How does a small protein grip a surface where a few nonpolar side chains lie among many charged ones? That is the problem posed by this largely helical site on a VTC domain-containing protein, where leucine, cysteine and tyrosine sit beside lysine, arginine and glutamate. Covering nonpolar surface releases water, but covering a charge is costly unless it finds a new partner.

The target sequence is: MNKKLNYRFEMKHKITEADVLALKSRLYPIMKKDENASKDGKYLIRSLYFDTPEDKALLDKLNGVAIREKFRIRFYNNDCSYIRLEKKIKHYNMTSKLSTNLTKKEVINILNNDIEFLKESTNCLLREFYLKLKCERLEAKSIVDYNREAFIYPVGNVRVTIDSDIKTSVNSVDLFNKDLPTISVIDENMTVLEVKYDEFIPDFIKDLIQINKTTSTAVSKYASSRLYI

We start from this 80-residue minibinder: DDEEIRVVLMWYVRSGNAVLAGELRFYPDDFTREELLELMRLAFEVFGGLDPDLDVTVTLVDPDGNILAPLEDPRPLELR

The predicted pose of the binder on its target:
């Protein structure tokens, strides 16, 4: 149908555990928890990141290239019945995400270089992924695990997420291994605050999320997984 | 470093005024000519070439930026 991309503004901050406690106390009375979260409001995310042999996505991020993209395969709470292929597009300070479903069998085929089924799909994102795998030799690079807690405010379509316990695989892309050995990224207990919104964010929410002395905008979970291994 | 990387350029014309361009890089030794034509046809389709509202071009470019003649029509047979 239409190929219209939905761009959102996105801000990322590295925050401390004390910052998290203070932030959550301010958010709870005002914002709604994500309905899809488990009973404790958190969900485990496992992401498999893809990059070229020349590390184009990594280097574009490190070099501050304004227009960049990356591919990942992601699933939640170790639930292999719902797996997403995602293309994340950065366009200056705005982001867009394209996504579609994959089955576990399809993911296993991709990891084994059995990818011709992607070319024959009716889904444009799957065919684009095929082109990148074939042409640019896109390959699985790292697995990143973390817990996410999400807060939503309808005005501005604001989404605030707190990503904690960020871990990465050591030289492995064994995506469906629940017992995969992982290590914390070098900044142990690294916690990332993400804020996404459509056109604007209400001023009182901006005031709620301001964290003095937080590290801004340089944070990438994928980059952290690659630089410290 | 003497690998040839060819750039595939694509155009979207959204609402008649917007032009988007993109690229696919590839290693020419990975493909026969026939495989490359198939990949170009697929790129044309993926990036909106079958949508009558879009004007899409797929062009091969060598590493120095020269346009390589003449993969003239990447479309499926029914579109030629």
């Amino acid at each position: 149908m239409n190929k219209k991309l939905n761009y959102r503004f996105e801000m990322k901050h590295k925050i401390t555990e004390a910052d998290v406690l203070a932030l959550k106390s301010r958010l709870y009375p005002i914002m709604k928890k994500d309905e899809n979260a488990s009973k404790d409001g958190k969900y485990l995310i496992r992401s498999l990141y893809f990059d070229t042999p020349e590390d184009k996505a990594l280097l574009d991020k490190l070099n501050g290239v304004a227009i960049r993209e990356k591919f990942r395969i992601r699933f939640y709470n170790n639930d292999c019945s719902y797996i997403r292929l995602e293309k994340k597009i950065k366009h200056y300070n705005m982001t867009s995400k394209l996504s579609t479903n994959l089955t576990k069998k399809e993911v296993i085929n991709i990891l084994n270089n059995d990818i011709e089924f992607l070319k024959e799909s009716t889904n444009c994102l799957l065919r684009e992924f095929y082109l990148k795998l074939k042409c640019e030799r896109l390959e699985a690079k790292s697995i990143v695990d973390y817990n996410r807690e999400a807060f939503i405010y309808p005005v501005g379509n604001v989404r605030v997420t707190i990503d904690s316990d960020i871990k990465t695989s050591v030289n492995s892309v064994d995506l469906f291994n629940k017992d995969l050995p992982t290590i914390s990224v070098i900044d142990e207990n690294m916690t990332v605050l993400e804020v996404k919104y459509d056109e604007f964010i209400p001023d009182f929410i901006k005031d709620l999320i301001q964290i003095n002395k937080t590290t801004s905008t340089a944070v990438s979970k994928y980059a952290s997984s690659r630089l410290y291994i | 470093d003497d690998e040839e990387i060819r750039v595939v350029l694509m155009w979207y014309v959204r609402s008649g005024n917007a032009v988007l361009a993109g690229e696919l890089r590839f290693y020419p030794d990975d493909f026969t000519r026939e495989e490359l034509l198939e990949l170009m046809r697929l790129a044309f389709e993926v990036f909106g070439g079958l949508d009558p509202d879009l004007d899409v071009t797929v062009t091969l470019v060598d590493p120095d930026g020269n346009i390589l003649a003449p993969l003239e029509d990447p479309r499926p047979l029914e579109l030629r």

All structures and binding outcomes here are computational estimates, and none has been measured. Each candidate is made from the running best and compared with it, and every mutation is in the binder.

Does predicted binding get worse or better with Y27D+L54F?

Result: Far worse, most likely. The binder's loop residue Y27 hydrogen-bonds to target E54 and lies against target R137, and aspartate keeps neither contact. The salt bridge from binder D30 to target R137 also goes, as does the contact of binder F31 with target C135. Loop position 54 has no stable contact before or after, so suspicion falls on Y27D, which puts a short acid near a target glutamate.

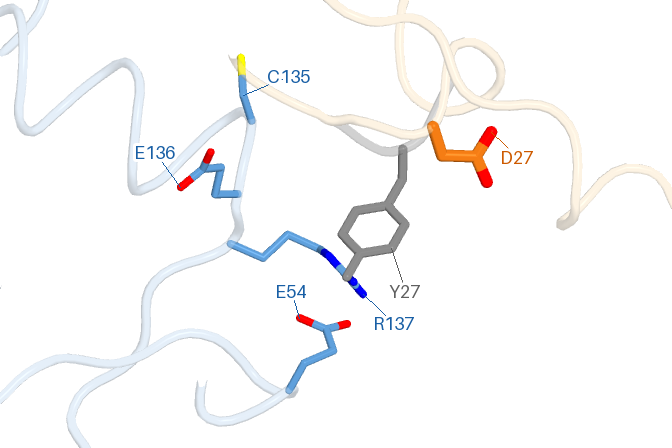
Y27D near target E54, C135, E136 and R137, with the old side chain gray, the new one orange and target residues blue. The close-ups each come from a single predicted structure, whose polar contacts are dashed; a bond that most other predictions lack is treated as absent in the text.

How would you sum up the expected consequence of L24K+L39I+L42V?

Result: Greatly reduced binding is predicted. In the running best, L24 on the second strand touches target L131 and K132. On the first helix, L39 meets target C135, and L42 rests against target K119, R127, Y130 and L131. The candidate cannot be placed reliably on the target. A charge against nonpolar surface and a shorter side chain at position 42 could both contribute.

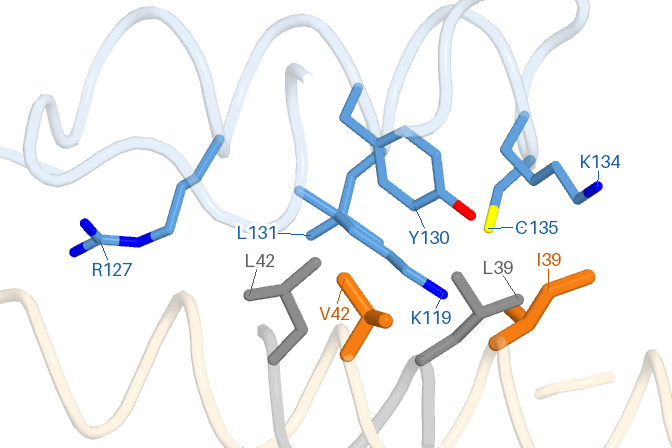
L42V and L39I beside target K119, R127, Y130, L131, K134 and C135.

Can you determine whether modelled binding rises after F31E?

Result: No, it falls steeply in the model. The binder's loop residue F31 lies against target K134 and C135, and with glutamate no dependable complex emerges. You might expect an acid to welcome a neighbouring lysine, but the ring probably serves to cover the cysteine and the lysine's hydrocarbon stem.

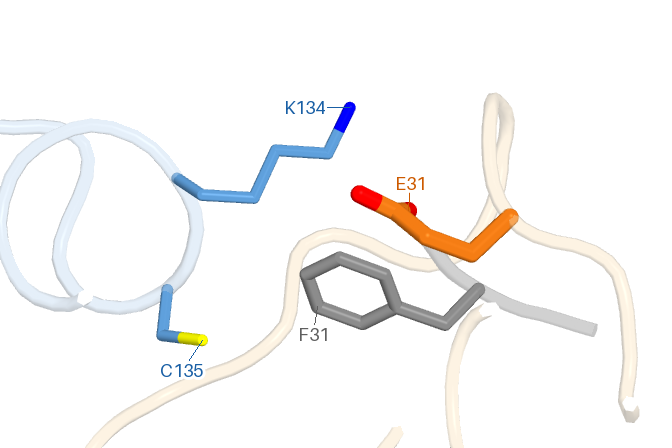
F31E with target K134 and C135.

Does L39I alone make this a better binder in the prediction?

Result: No, it is predicted to be much the same. Isoleucine touches target C135 from the first helix as leucine does, so this position appears to tolerate either shape. A salt bridge appears between binder E38 and target K119 without evident benefit, and we keep the starting design.

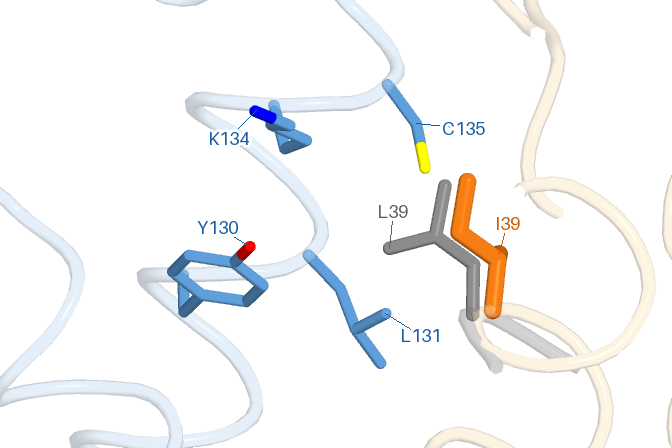
L39I among target Y130, L131, K134 and C135.

If we make L54E, should we expect to lose affinity?

Result: No, predicted affinity is roughly kept. Neither side chain at this loop position holds a lasting contact. Elsewhere, binder E23 gains a backbone hydrogen bond to target K132 and binder R25 settles against target K56, but the mutation is not carried forward.

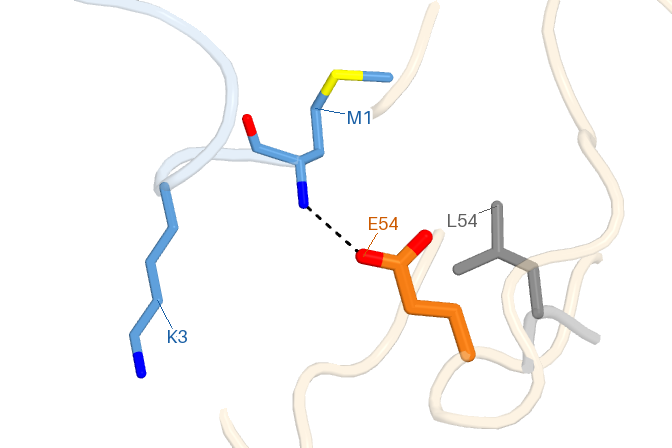
L54E with target M1 and K3.

Does R14Q+R25Q strengthen the binder's modelled hold on the target?

Result: No, computed binding stays about where it was, and neither mutation is kept. R14, on the first strand, only grazes target K4, and glutamine loses that touch. On the second strand, Q25 retains the backbone hydrogen bond to target E136 and also leans against it, as fits a bond that needs no particular side chain. New contacts from binder E4 to target R137 and binder L39 to target K134 bring no clear gain.

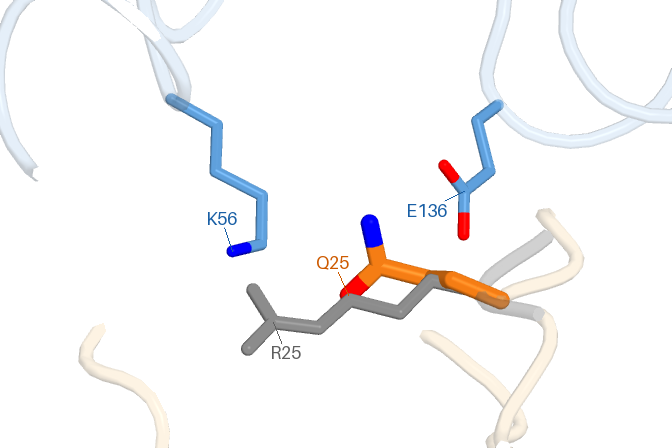
R25Q beside target K56 and E136.

With Y27A, is binding likely to get worse or better?

Result: Much worse, by prediction. Alanine has neither the hydroxyl to reach target E54 nor the ring to lie against target R137, and no convincing bound arrangement is found. This single mutation adds no charge, which suggests that losing the tyrosine is also enough to explain the earlier candidate containing Y27D.

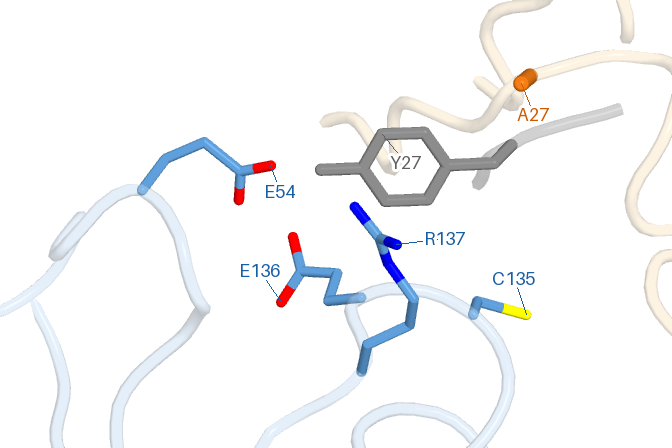
Y27A near target E54, C135, E136 and R137.

What, in brief, is the computed consequence of L24Y?

Result: Sharply reduced binding is expected. Leucine on the second strand fits against target L131 and K132, whereas the tyrosine variant has no trustworthy placement. A long, rigid ring with a polar tip may simply not fit the space that leucine fills.

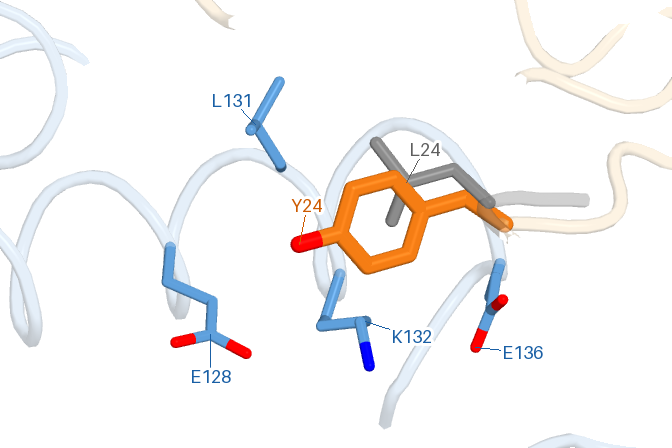
L24Y, laid onto the earlier design's pose, with target E128, L131, K132 and E136.

Does predicted binding rise after A43Q+V46R+L54V?

Result: No, it is predicted to fall a long way. On the first helix, A43 brushes target L131 and V46 sits against target R127, E128 and L131, while loop residue L54 has no regular partner. The candidate's binding position is uncertain. Larger polar residues could crowd this helix face, and arginine could repel target R127, but we cannot separate these effects.

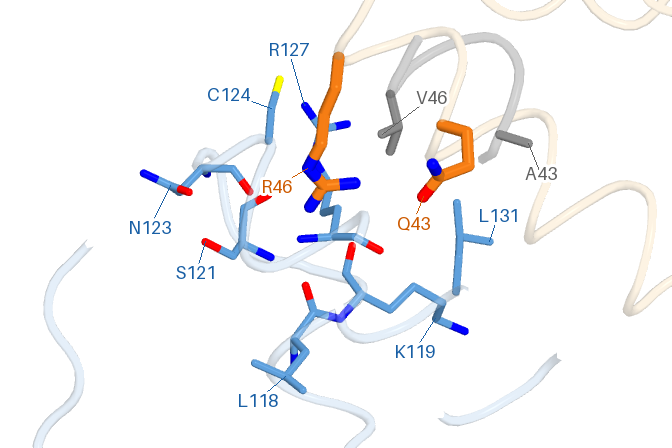
V46R and A43Q, laid onto the earlier design's pose, with target residues including K119, C124, R127 and L131.

Does A21V+F26I+F47W give us a better binder in the model?

Result: Yes, predicted binding improves, and this becomes the running best. On the first helix, F47 touches only target E128, while the broader tryptophan also reaches target L131 and K132. On the second strand, I26 preserves phenylalanine's contact with target C135, and position 21 has no stable contact either way. Binder E23 gains a backbone hydrogen bond to target K132, and binder R25 meets target K56. The tryptophan's wider coverage is a plausible explanation, although the credit belongs to the three mutations as a set.

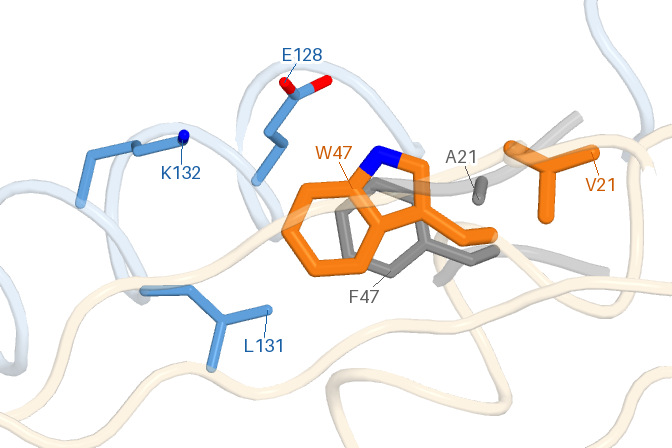
F47W and A21V with target E128, L131 and K132.

If we make R25E+L50D, does the model say we lose affinity?

Result: No, modelled affinity is about the same, and the running best stands. Glutamate removes the like-charge encounter of binder R25 with target K56, but gives up the backbone hydrogen bond to target E136 and only skims the surface. In the loop, D50 loses L50's backbone hydrogen bond to target N2. Binder E4 and R6 form salt bridges with target R137 and E54 respectively, while binder E23, L24 and F31 shed contacts. The gains and losses may cancel.

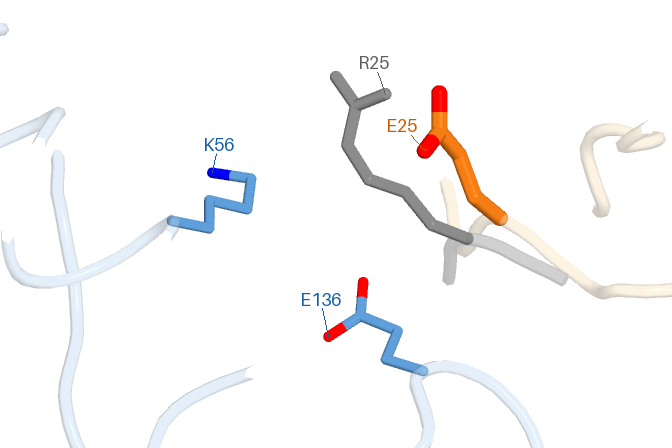
R25E beside target K56 and E136.

Is L24R+F31Q expected to strengthen the binder's grip?

Result: No, predicted binding gets far weaker. In the running best, strand residue L24 touches target L131, K132, C135 and E136, and loop residue F31 covers target K134 and C135. With both made polar, no reliable complex is found. Stripping nonpolar cover from around target C135 is a likely cause, though either mutation might be responsible.

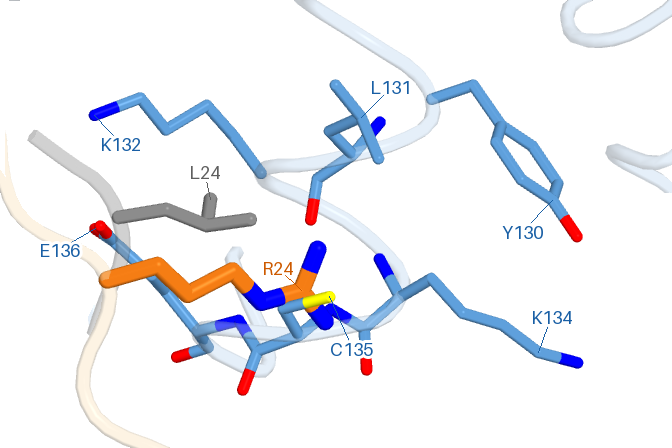
L24R, laid onto the earlier design's pose, with target Y130, L131, K132, K134, C135 and E136.

Can you tell me whether computed binding gets worse or better with F31D?

Result: Far worse, in all likelihood. The ring that covers target K134 and C135 is gone, and the model cannot settle on a placement. Aspartate and glutamate each do this alone, so the length of the acid seems to matter little beside the loss of a broad nonpolar side chain.

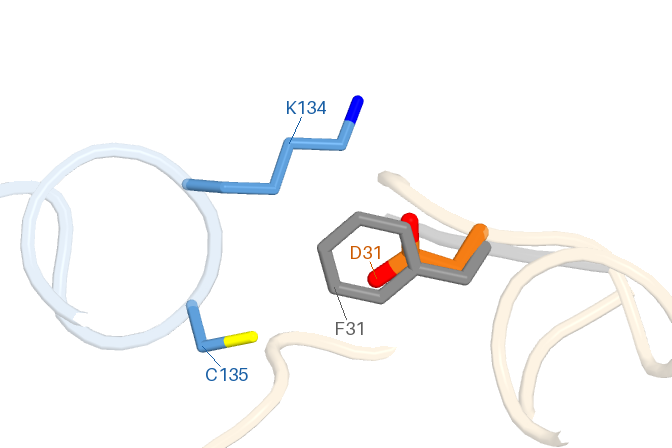
F31D with target K134 and C135.

How would you summarise the predicted effect of E3N+D30S+L50M?

Result: Reduced binding is predicted. The binder's loop residues E3 and D30 both form salt bridges with target R137. Afterwards N3 has no lasting contact, and S30 offers only a hydrogen bond. M50 merely grazes target N2, where L50 makes a backbone hydrogen bond. Losing the charge pairing around the arginine is a reasonable explanation, but this candidate does not isolate it.

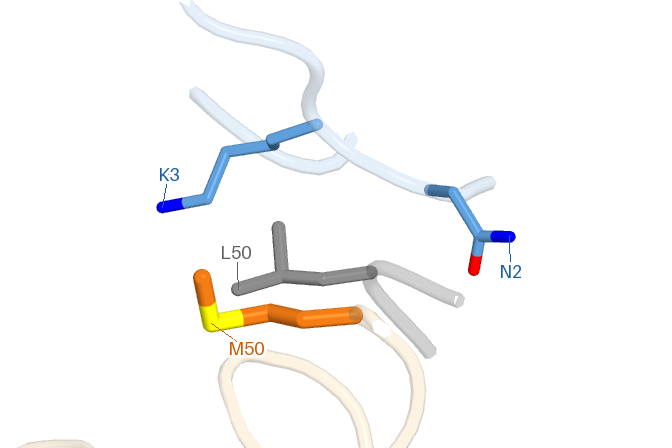
L50M near target N2 and K3.

Would you expect binding to rise after L50T?

Result: No, it stays about flat in the prediction, and we keep leucine. Threonine loses the loop's backbone hydrogen bond to target N2 at no evident cost. That bond looks dispensable, which points further toward the lost acids as the trouble in the previous candidate.

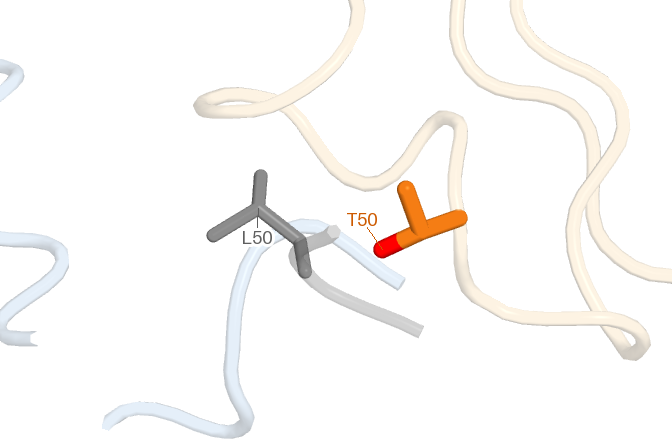
L50T, with the old binder laid onto the new pose and no target residue near enough to draw.

Does W11I make for a better predicted binder?

Result: Yes, it does in the model, and I11 joins the running best. Neither tryptophan nor isoleucine at this first-strand position makes steady contact with the target. Binder L24 even loses its contact with target E136, and binder W47 loses those with target L131 and K132. The contacts do not explain this improvement.

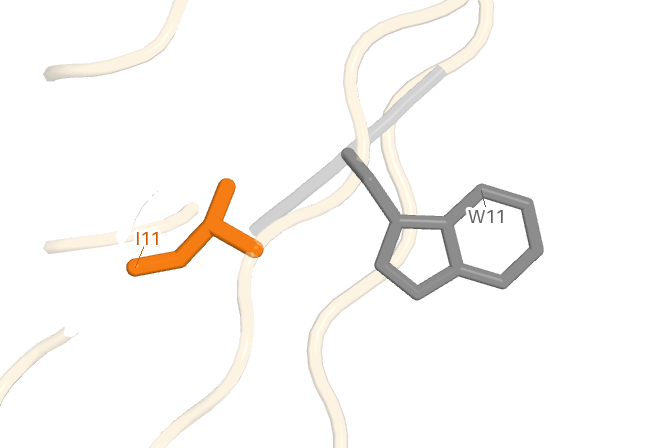
W11I, with the old binder laid onto the new pose and no target residue within drawing range.

If we make D29A+V46T, do we lose predicted affinity?

Result: No, we are predicted to gain it, and both mutations are carried forward. On the first helix, V46 lies against target R127, E128 and L131 and makes a backbone hydrogen bond to target N2. Threonine gives up target L131 and N2, rests against target C124, R127 and E128, and hydrogen-bonds to R127. It is close to valine in shape, and its hydroxyl plausibly suits this polar edge. Loop position 29 has no stable contact before or after, but removing its charge may also contribute.

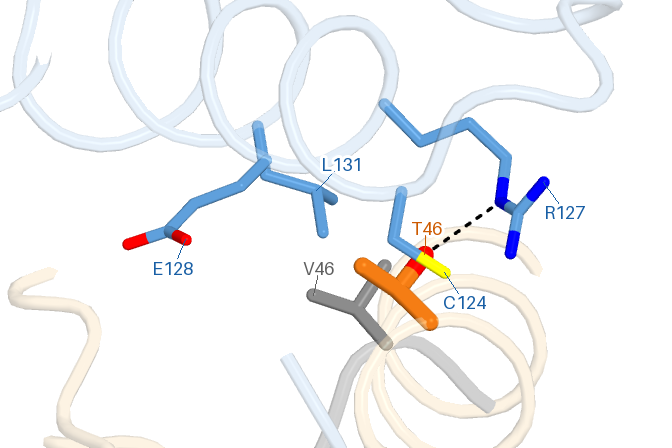
V46T among target C124, R127, E128 and L131.

The best design overall therefore carries W11I+A21V+F26I+D29A+V46T+F47W. It is predicted to bind far better than the starting design, and its interface is modelled with confidence.

Its sequence is: DDEEIRVVLMIYVRSGNAVLVGELRIYPADFTREELLELMRLAFETWGGLDPDLDVTVTLVDPDGNILAPLEDPRPLELR

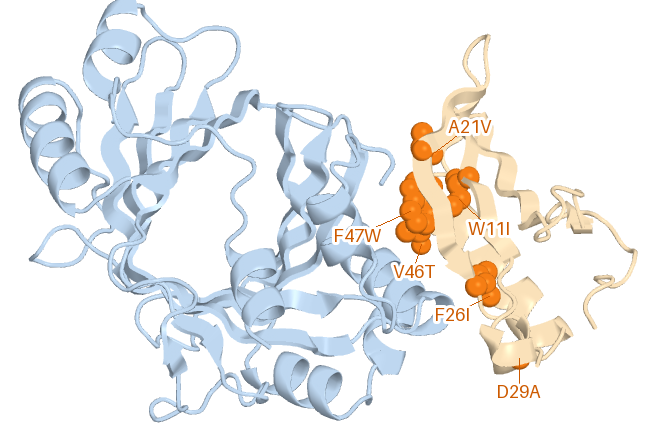
The whole final complex, with the target pale blue, the binder pale orange and side chains that differ from the start as orange spheres.

So what does this target want from a binder? The predictions favor nonpolar cover over target L131 and C135 and the neighbouring lysine stems, supplied by binder L24, I26, F31, L39 and L42. Position 39 accepts leucine or isoleucine, while leucine at 24 and phenylalanine at 31 fare best among the residues tried. Beside this patch, they favor binder Y27 spanning target E54 and R137, with an acid such as binder D30 paired to that arginine. The second strand adds backbone hydrogen bonds to target K132 and E136.

On the first helix, the predictions favor a compact threonine at 46 and a broad tryptophan at 47, though each arrives with other mutations. Away from the interface they favor isoleucine at 11, and they tolerate some variation at binder positions 25, 50 and 54. They argue against removing the ring at 27, placing an acid at 31 or putting tyrosine at 24. With less certainty, because the mutations come in combination, they also discourage positive charges at 24 and 46 and the loss of the acids that face target R137.